Q: The target is the chromosome replication initiation inhibitor protein: MRAGFKKINTFLMVVETGSFEEAAKRLYITPSAVSLRLSSLENEVGEKLILRRRPCVPTAKGEIFYQYALALREVKLQLDNAFNSKAADDK

The starting binder is this nanobody, numbered sequentially along the chain: EVQLVESGGRLVRTGGSLRLSCAASGYTVSDFGHGWFRQAPGKEREVVAAITGIGGKTWYADSVKGRFTISRDNAKNTVYLQMNSLKPEDTAVYYCARGLMLRSGGGYRVRALYWGQGTQVTVSS

Folding the sequences together gives this model.
């Protein structure tokens, strides 16, 4: 999969909020940009991930993708902390 | 067809233990997140425990932490709730759900997408 973390994080935000508009607000981008990122992600994955309804809900493949995306965000946070936490440890 | 069937609810005494089962069909349990919810009379349904599909990460409400354990048996395609040190306030209908363990604010929310029918747990004084 070639999708960057930006698109994966956008997907996480849409699923977590249930709303393209709320995700857009939290990401400081337009709802159109949210939609383009999700369409691009779905194209790269080869699966529909979100049912575009009110509220937005994941497809079955979207639920599976969410589990991996959540784990990836958590590992990225651990990675960031490992390189930044040494400065905190100096205190 | 996605189906969730809870079983094991019954009357138990304060301090007792009980294991609830949630048999899943129409999908593979290890691929999805699950939660146990409960609803006491006159109260809103609340999540008590959750488990992610990937990695099996668990979460518990403060009211049950240390007493309840969520687990799964992938060979039986079943999710469990082990309940120990039961209290009268644990009396409720317990529901198994497939859904998402969402990170929101200072905690977790479980967004249930599919529900079982519920099983009654009654804890006597």
């Amino acid at each position: 999969m070639r999708a960057g973390f930006k698109k994966i994080n956008t997907f996480l935000m849409v699923v977590e909020t249930g709303s393209f508009e709320e995700a857009a607000k939290r990401l400081y981008i337009t709802p159109s940009a949210v939609s383009l990122r999700l369409s691009s992600l779905e194209n790269e994955v080869g699966e529909k991930l979100i049912l575009r309804r009110r509220p937005c809900v994941p497809t079955a493949k979207g639920e599976i993708f969410y589990q991996y995306a959540l784990a990836l965000r958590e590992v990225k946070l651990q990675l960031d902390n490992a390189f930044n936490s040494k400065a905190a440890d100096d205190k | 067809e996605v189906q969730l069937v809870e079983s094991g609810g019954r009357l138990v005494r304060t301090g007792g233990s009980l294991r609830l089962s949630c048999a899943a069909s129409g999908y593979t349990v290890s691929d999805f997140g699950h939660g146990w919810f409960r609803q006491a009379p006159g109260k809103e349904r609340e999540v008590v425990a959750a488990i992610t599909g990937i990695g099996g990460k668990t979460w518990y409400a403060d009211s049950v932490k240390g007493r309840f354990t969520i687990s799964r048996d992938n060979a039986k395609n079943t999710v469990y709730l082990q309940m120990n040190s039961l209290k009268p306030e644990d009396t409720a209908v317990y529901y198994c759900a497939r859904g998402l363990m969402l990170r929101s604010g200072g905690g977790y929310r479980v967004r249930a997408l599919y529900w079982g029918q519920g099983t009654q747990v009654t804890v006597s004084s």

A: All structures here are computed, and each mutation's effect is inferred from a predicted interface rather than measured.

Q: What does R98T do in the binder's CDR3?

A: It is predicted to destabilize the complex greatly. Arg98 forms a salt bridge with the target's Glu63, and with threonine there the binder has no reliable placement. A short, neutral side chain probably cannot replace arginine's reach and charge. The starting sequence remains the working design.

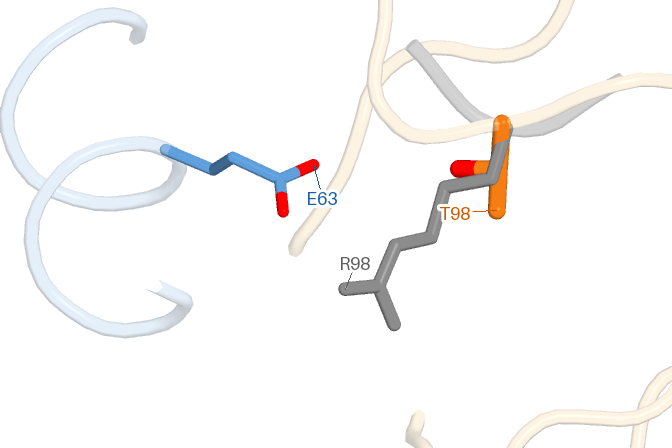
R98T laid onto the earlier design's pose near target Glu63, with the old side chain gray, the new one orange and target residues blue. These views use one predicted model apiece and draw its polar contacts as dashes; the text counts only contacts that most of the models share.

Q: What about G53T in CDR2 together with R98W?

A: The modelled interaction gets much weaker. In the working design, Gly53 makes a backbone hydrogen bond to target Gln67, but the variant's contacts are uncertain. Tryptophan removes the charge that pairs with target Glu63, and threonine may crowd the close approach glycine allows. Either could be responsible.

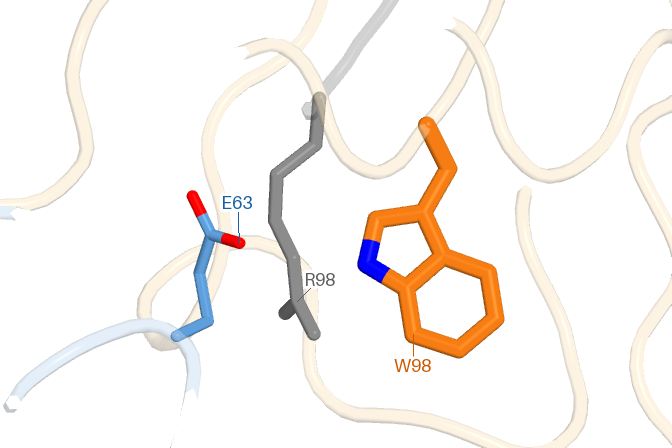
R98W beside the target's Glu63.

Q: How do G99E and R103T fare in CDR3?

A: Predicted binding is reduced. Gly99 has no consistent target contact, while Arg103 forms a salt bridge with target Glu74. The variant has no dependable pose, but adding a negative charge and removing a positive one plausibly suits this glutamate-rich surface poorly.

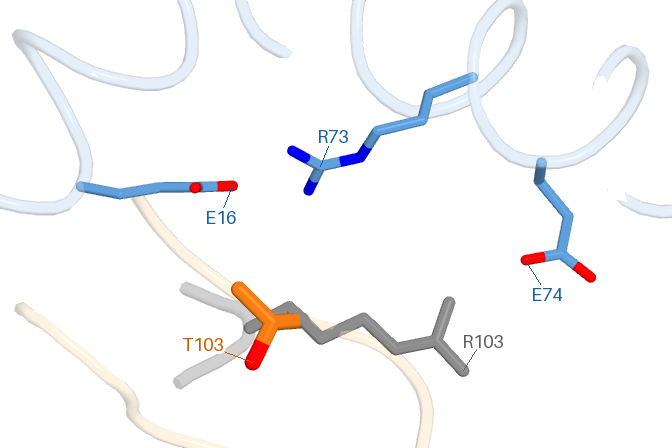
R103T with target residues Glu16, Arg73 and Glu74.

Q: And R111S, further along CDR3?

A: The calculation strongly disfavors it. Arg111 only grazes the target's Val15, Gly18, Cys56 and Val57, yet with serine the binder is no longer placed convincingly. Such light contacts do not explain so large a loss, though a long, positive side chain may be needed to reach this patch.

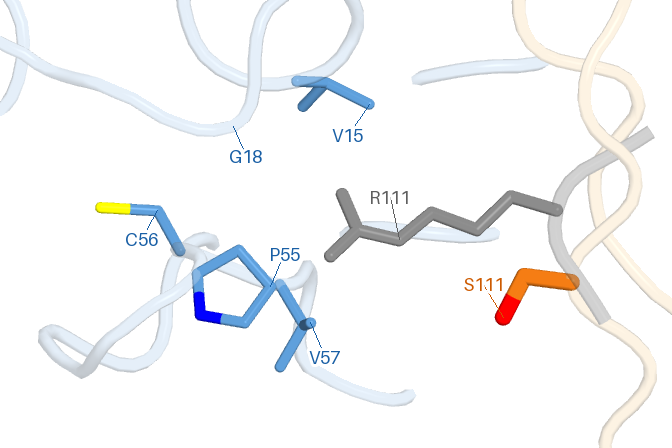
R111S with target residues Val15, Gly18, Pro55, Cys56 and Val57.

Q: What happens with L102Y in the same loop?

A: Predicted binding is improved, and this variant becomes the working design. Leu102 rests against the target's Glu16 and Tyr66, whereas tyrosine keeps Glu16 and meets Leu70 in place of Tyr66. Nearby, binder Leu100 trades contact with target Glu63 for Val15. The longer aromatic side chain may span this stretch of helical surface better.

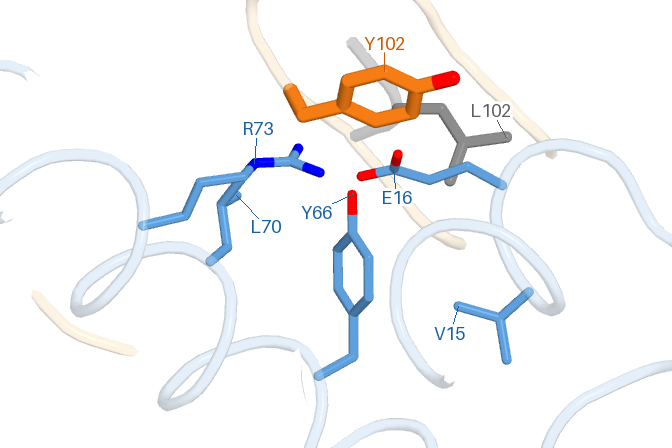
L102Y among target residues Val15, Glu16, Tyr66, Leu70 and Arg73.

Q: What comes of D31M in CDR1 with L100V in CDR3?

A: Predicted binding is essentially unchanged, so neither is kept. Asp31 only brushes the target's Ile64 and Gln67, while methionine lies against Ile64 and makes a backbone hydrogen bond to Gln67. Binder Ile54 gains such a bond too. Valine retains Leu100's contacts with target Val15 and Tyr66 but loses Pro58. These changes may offset one another, or each may matter little.

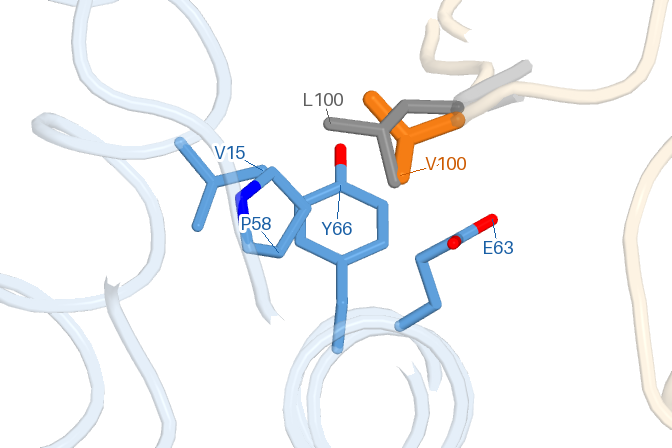
L100V with target residues Val15, Pro58, Glu63 and Tyr66.

Q: How about G33R in CDR1 and L113K in CDR3?

A: The pair is predicted to destabilize the complex severely. Gly33 makes only glancing contact with target Gln67, while Leu113 nestles against the target's Val57, Pro58 and Glu63. The variant finds no trustworthy pose. Arginine may not fit where glycine sits, and lysine may be a poor partner for valine and proline despite the nearby glutamate.

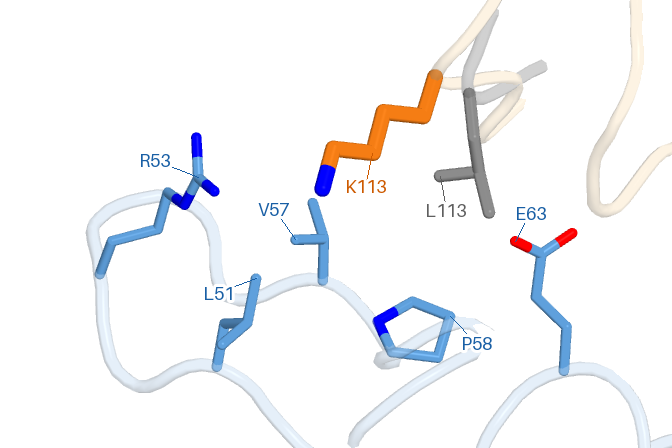
L113K laid onto the earlier design's pose, with target residues Leu51, Arg53, Val57, Pro58 and Glu63.

Q: And F32L in CDR1 with L113Q?

A: Predicted binding is sharply reduced. Phe32 ordinarily covers the target's Glu63 and Ile64, but the variant cannot be positioned with confidence. Leucine offers less surface than the ring, and glutamine puts a polar group in Leu113's largely nonpolar niche, so poorer packing at either site could account for it.

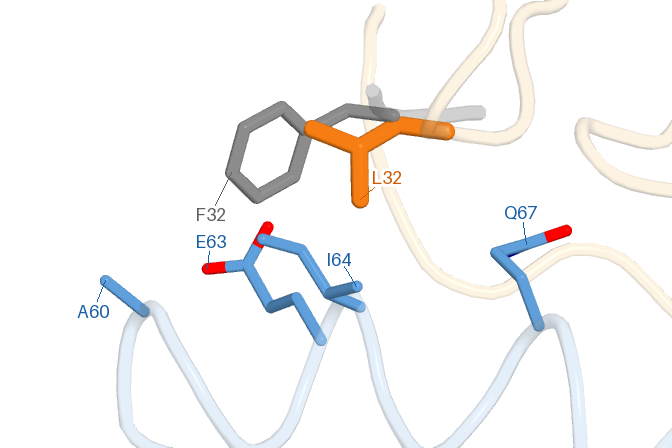
F32L with target residues Ala60, Glu63, Ile64 and Gln67.

Q: What is the effect of G55F in CDR2 with R111K?

A: They are predicted to stabilize the complex, and both enter the working design. Gly55 has no lasting contact, whereas phenylalanine lies against the target's Gln67, Tyr68 and Ala71. Arg111 by this stage hydrogen-bonds to the backbone of target Val15 and Cys56, and lysine bonds to that of Val15 and Glu16.

Binder Asp31 and Ile54 also gain backbone hydrogen bonds to target Gln67, while Leu100 shifts from target Val15 to Glu63 and Tyr102 loses target Glu16. The added ring is a plausible source of the gain, but this variant alone cannot separate the mutations.

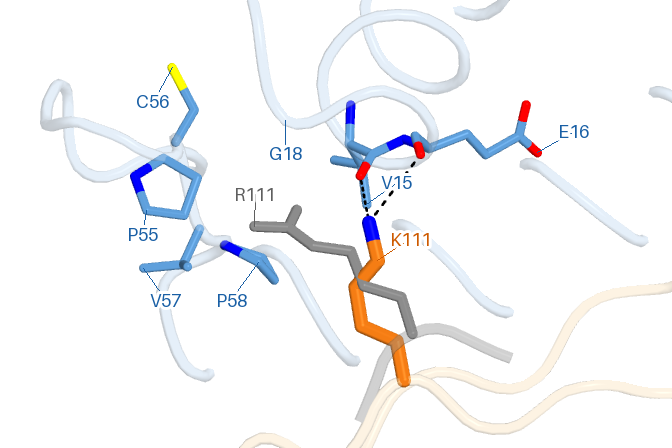
R111K with target residues Val15, Glu16, Gly18, Pro55, Cys56, Val57 and Pro58.

Q: What do F32I and Y102M do together?

A: The modelled interaction becomes far weaker. Phe32 sits against the target's Ala60, Glu63 and Ile64, while Tyr102 now only skims target Tyr66 and Leu70. With both rings replaced, no clear binding arrangement emerges. The closer packing of Phe32 makes its loss the likelier cause, though that is an inference.

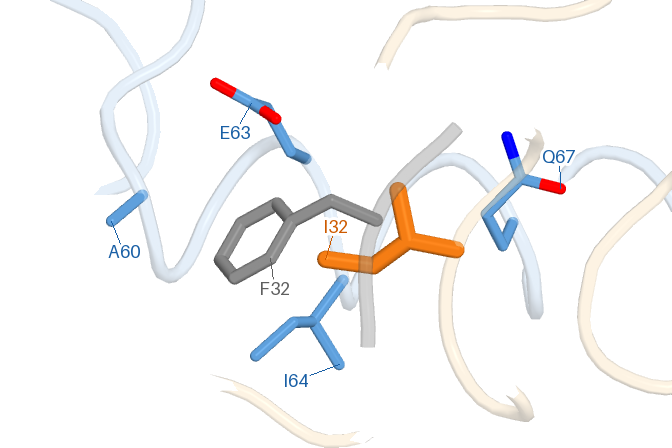
F32I with target residues Ala60, Glu63, Ile64 and Gln67.

Q: How does G53N with F55L compare?

A: It is heavily disfavored by the calculation. Gly53 supplies a backbone hydrogen bond to target Gln67, and Phe55 covers that residue along with target Tyr68 and Ala71. The variant's placement is unresolved. Asparagine might distort or crowd CDR2, and leucine might fail to reproduce the ring's fit.

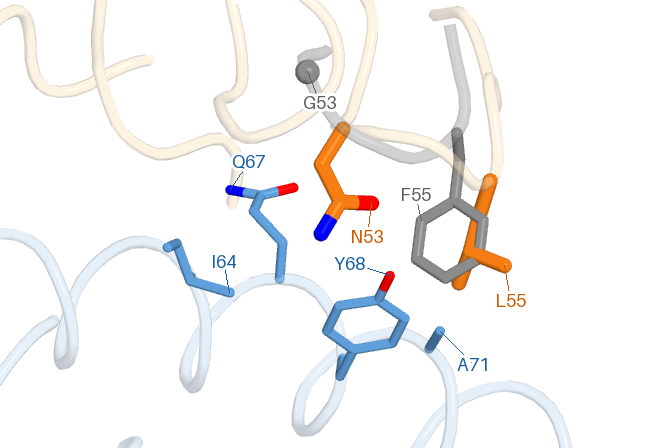
F55L and G53N with target residues Ile64, Gln67, Tyr68 and Ala71.

Q: What about R98Y on its own?

A: Predicted binding is greatly reduced. Tyrosine cannot form Arg98's salt bridge with target Glu63, and the binder has no well-defined pose. Threonine fares similarly, as does the variant containing tryptophan, which suggests that neutral side chains, small or bulky, cannot stand in for the charge.

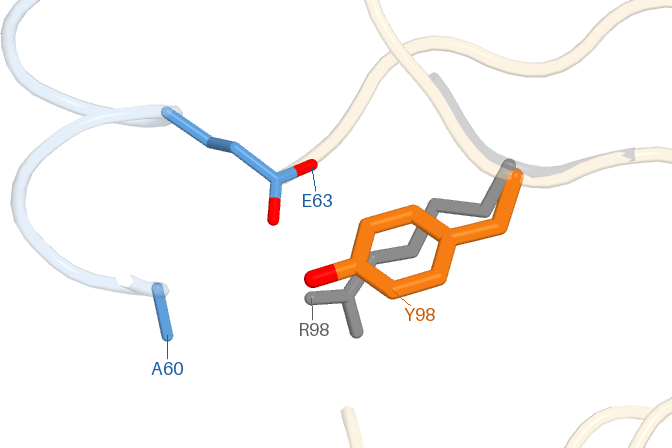
R98Y laid onto the earlier design's pose, near target Ala60 and Glu63.

Q: And K57A in CDR2 combined with L113N?

A: This is predicted to destabilize the complex substantially. Lys57 pairs with target Glu74 in the starting design but has no regular partner in the working design, while Leu113 still leans on target Val57, Pro58 and Glu63. The variant's own contacts cannot be read reliably. Suspicion falls on the polar asparagine, although losing lysine's charge could contribute.

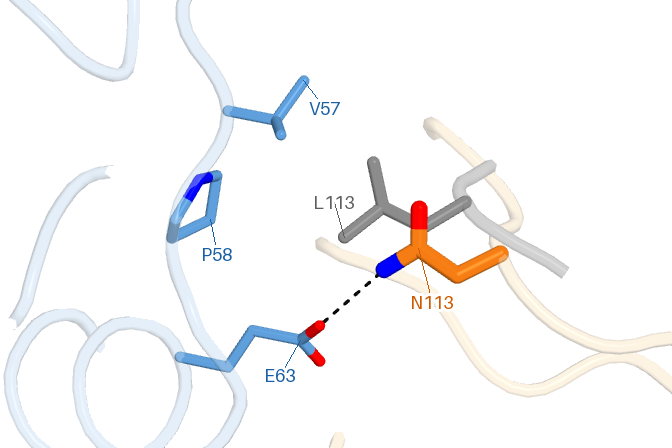
L113N with target residues Val57, Pro58 and Glu63.

Q: What happens when F55G restores the original glycine?

A: The modelled interaction gets weaker, so Phe55 stays. Glycine gives up the contacts with the target's Gln67, Tyr68 and Ala71. Binder Tyr102 regains target Glu16, while Lys111 loses its hydrogen bond to that residue's backbone. Because only position 55 changes, this variant shows that phenylalanine itself contributes to predicted binding.

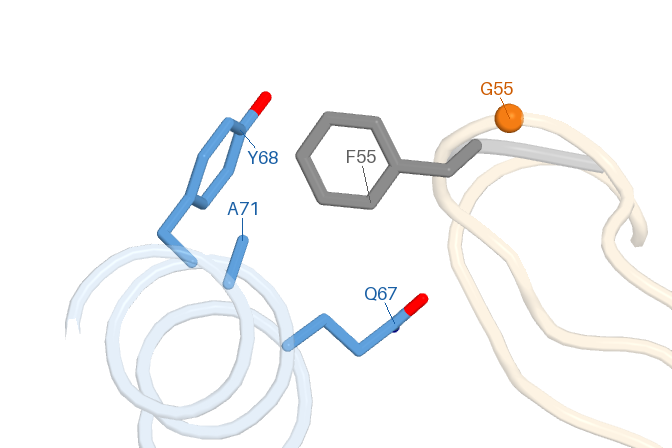
F55G with target residues Gln67, Tyr68 and Ala71.

Q: How does L100V fare alongside K111R?

A: The calculation favors the pair, and both join the working design. Leu100 contacts the target's Pro58, Glu63 and Tyr66, whereas valine settles against Val15 and Tyr66. Arginine keeps Lys111's hydrogen bond to the backbone of target Val15 and exchanges Glu16 for Cys56. Binder Tyr102 again rests on target Glu16.

Arginine's broad guanidinium group may help by bridging a target helix and loop. Neither mutation is isolated here, however, and the earlier variant containing L100V leaves predicted binding about level.

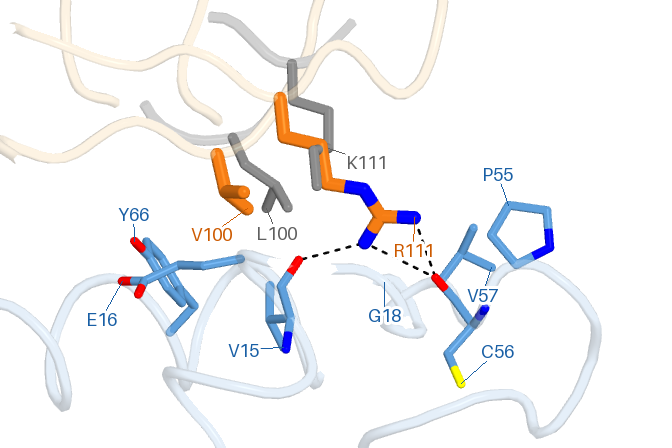
K111R and L100V with target residues Val15, Glu16, Gly18, Pro55, Cys56, Val57 and Tyr66.

Q: What does L113H do?

A: Predicted binding is reduced. Histidine keeps leucine's contacts with target Val57 and Pro58 but loses Glu63. Binder Arg111 also moves its hydrogen bonds from the backbone of target Val15 and Cys56 to that of Glu16 and Thr17. A nonpolar side chain seems to fit best at 113, consistent with the variants carrying lysine, glutamine or asparagine there.

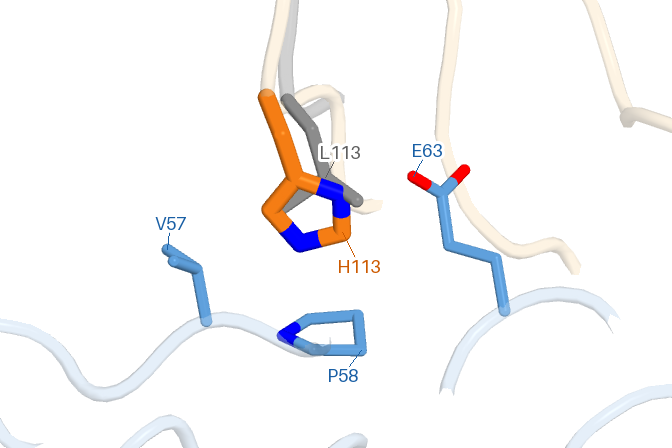
L113H with target residues Val57, Pro58 and Glu63.

Q: And F55L by itself?

A: The modelled interaction gets much weaker. Leucine still reaches target Ala71 but loses the ring's contacts with Gln67 and Tyr68, and binder Asp31 and Ile54 lose their backbone hydrogen bonds to target Gln67. Hydrophobicity alone seems insufficient. Glycine costs less in an earlier working design and spares those bonds, so leucine may also disturb how the loops sit.

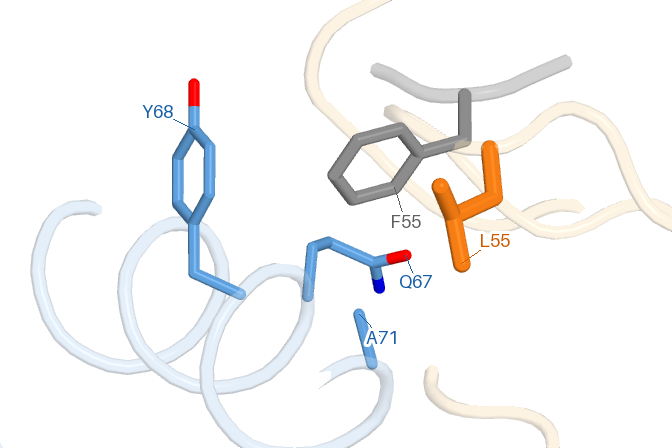
F55L with target residues Gln67, Tyr68 and Ala71.

Q: Which design comes out best overall?

A: It is the working design carrying G55F, L100V and L102Y, with Arg111 as at the start. Its predicted binding is greatly improved over the starting nanobody's, and its interface is modelled with moderate confidence.

Its sequence is: EVQLVESGGRLVRTGGSLRLSCAASGYTVSDFGHGWFRQAPGKEREVVAAITGIFGKTWYADSVKGRFTISRDNAKNTVYLQMNSLKPEDTAVYYCARGVMYRSGGGYRVRALYWGQGTQVTVSS

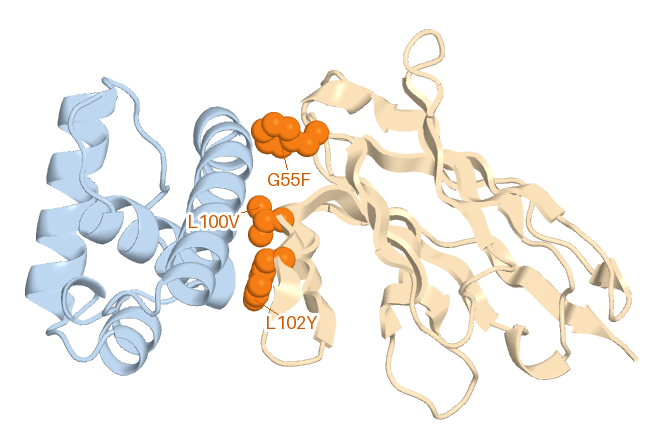
The whole final complex, with the target pale blue, the binder pale orange and the side chains that differ from the start as orange spheres.

Q: What does this target want from a binder?

A: The predictions favor arginine at binder position 98 to pair with target Glu63, with phenylalanines along the same target helix: Phe32 against its Ala60, Glu63 and Ile64, and Phe55 against its Gln67, Tyr68 and Ala71. Binder Asp31, Gly53 and Ile54 add backbone hydrogen bonds to target Gln67. The case for keeping Phe32 and Gly53 is less certain, since they change only in paired mutations.

In the rest of CDR3, the predictions favor nonpolar Leu113 against target Val57 and Pro58, Tyr102 across target Glu16 and Leu70, and a long, positive side chain at 111 reaching the target backbone around Val15. Position 100 accommodates leucine or valine against target Tyr66, with Val100 plus Arg111 the preferred combination.

They disfavor neutral replacements for Arg98, serine at 111, polar residues at 113, and glycine or leucine at 55. More tentatively, they argue against making CDR3 more negative opposite this glutamate-rich surface.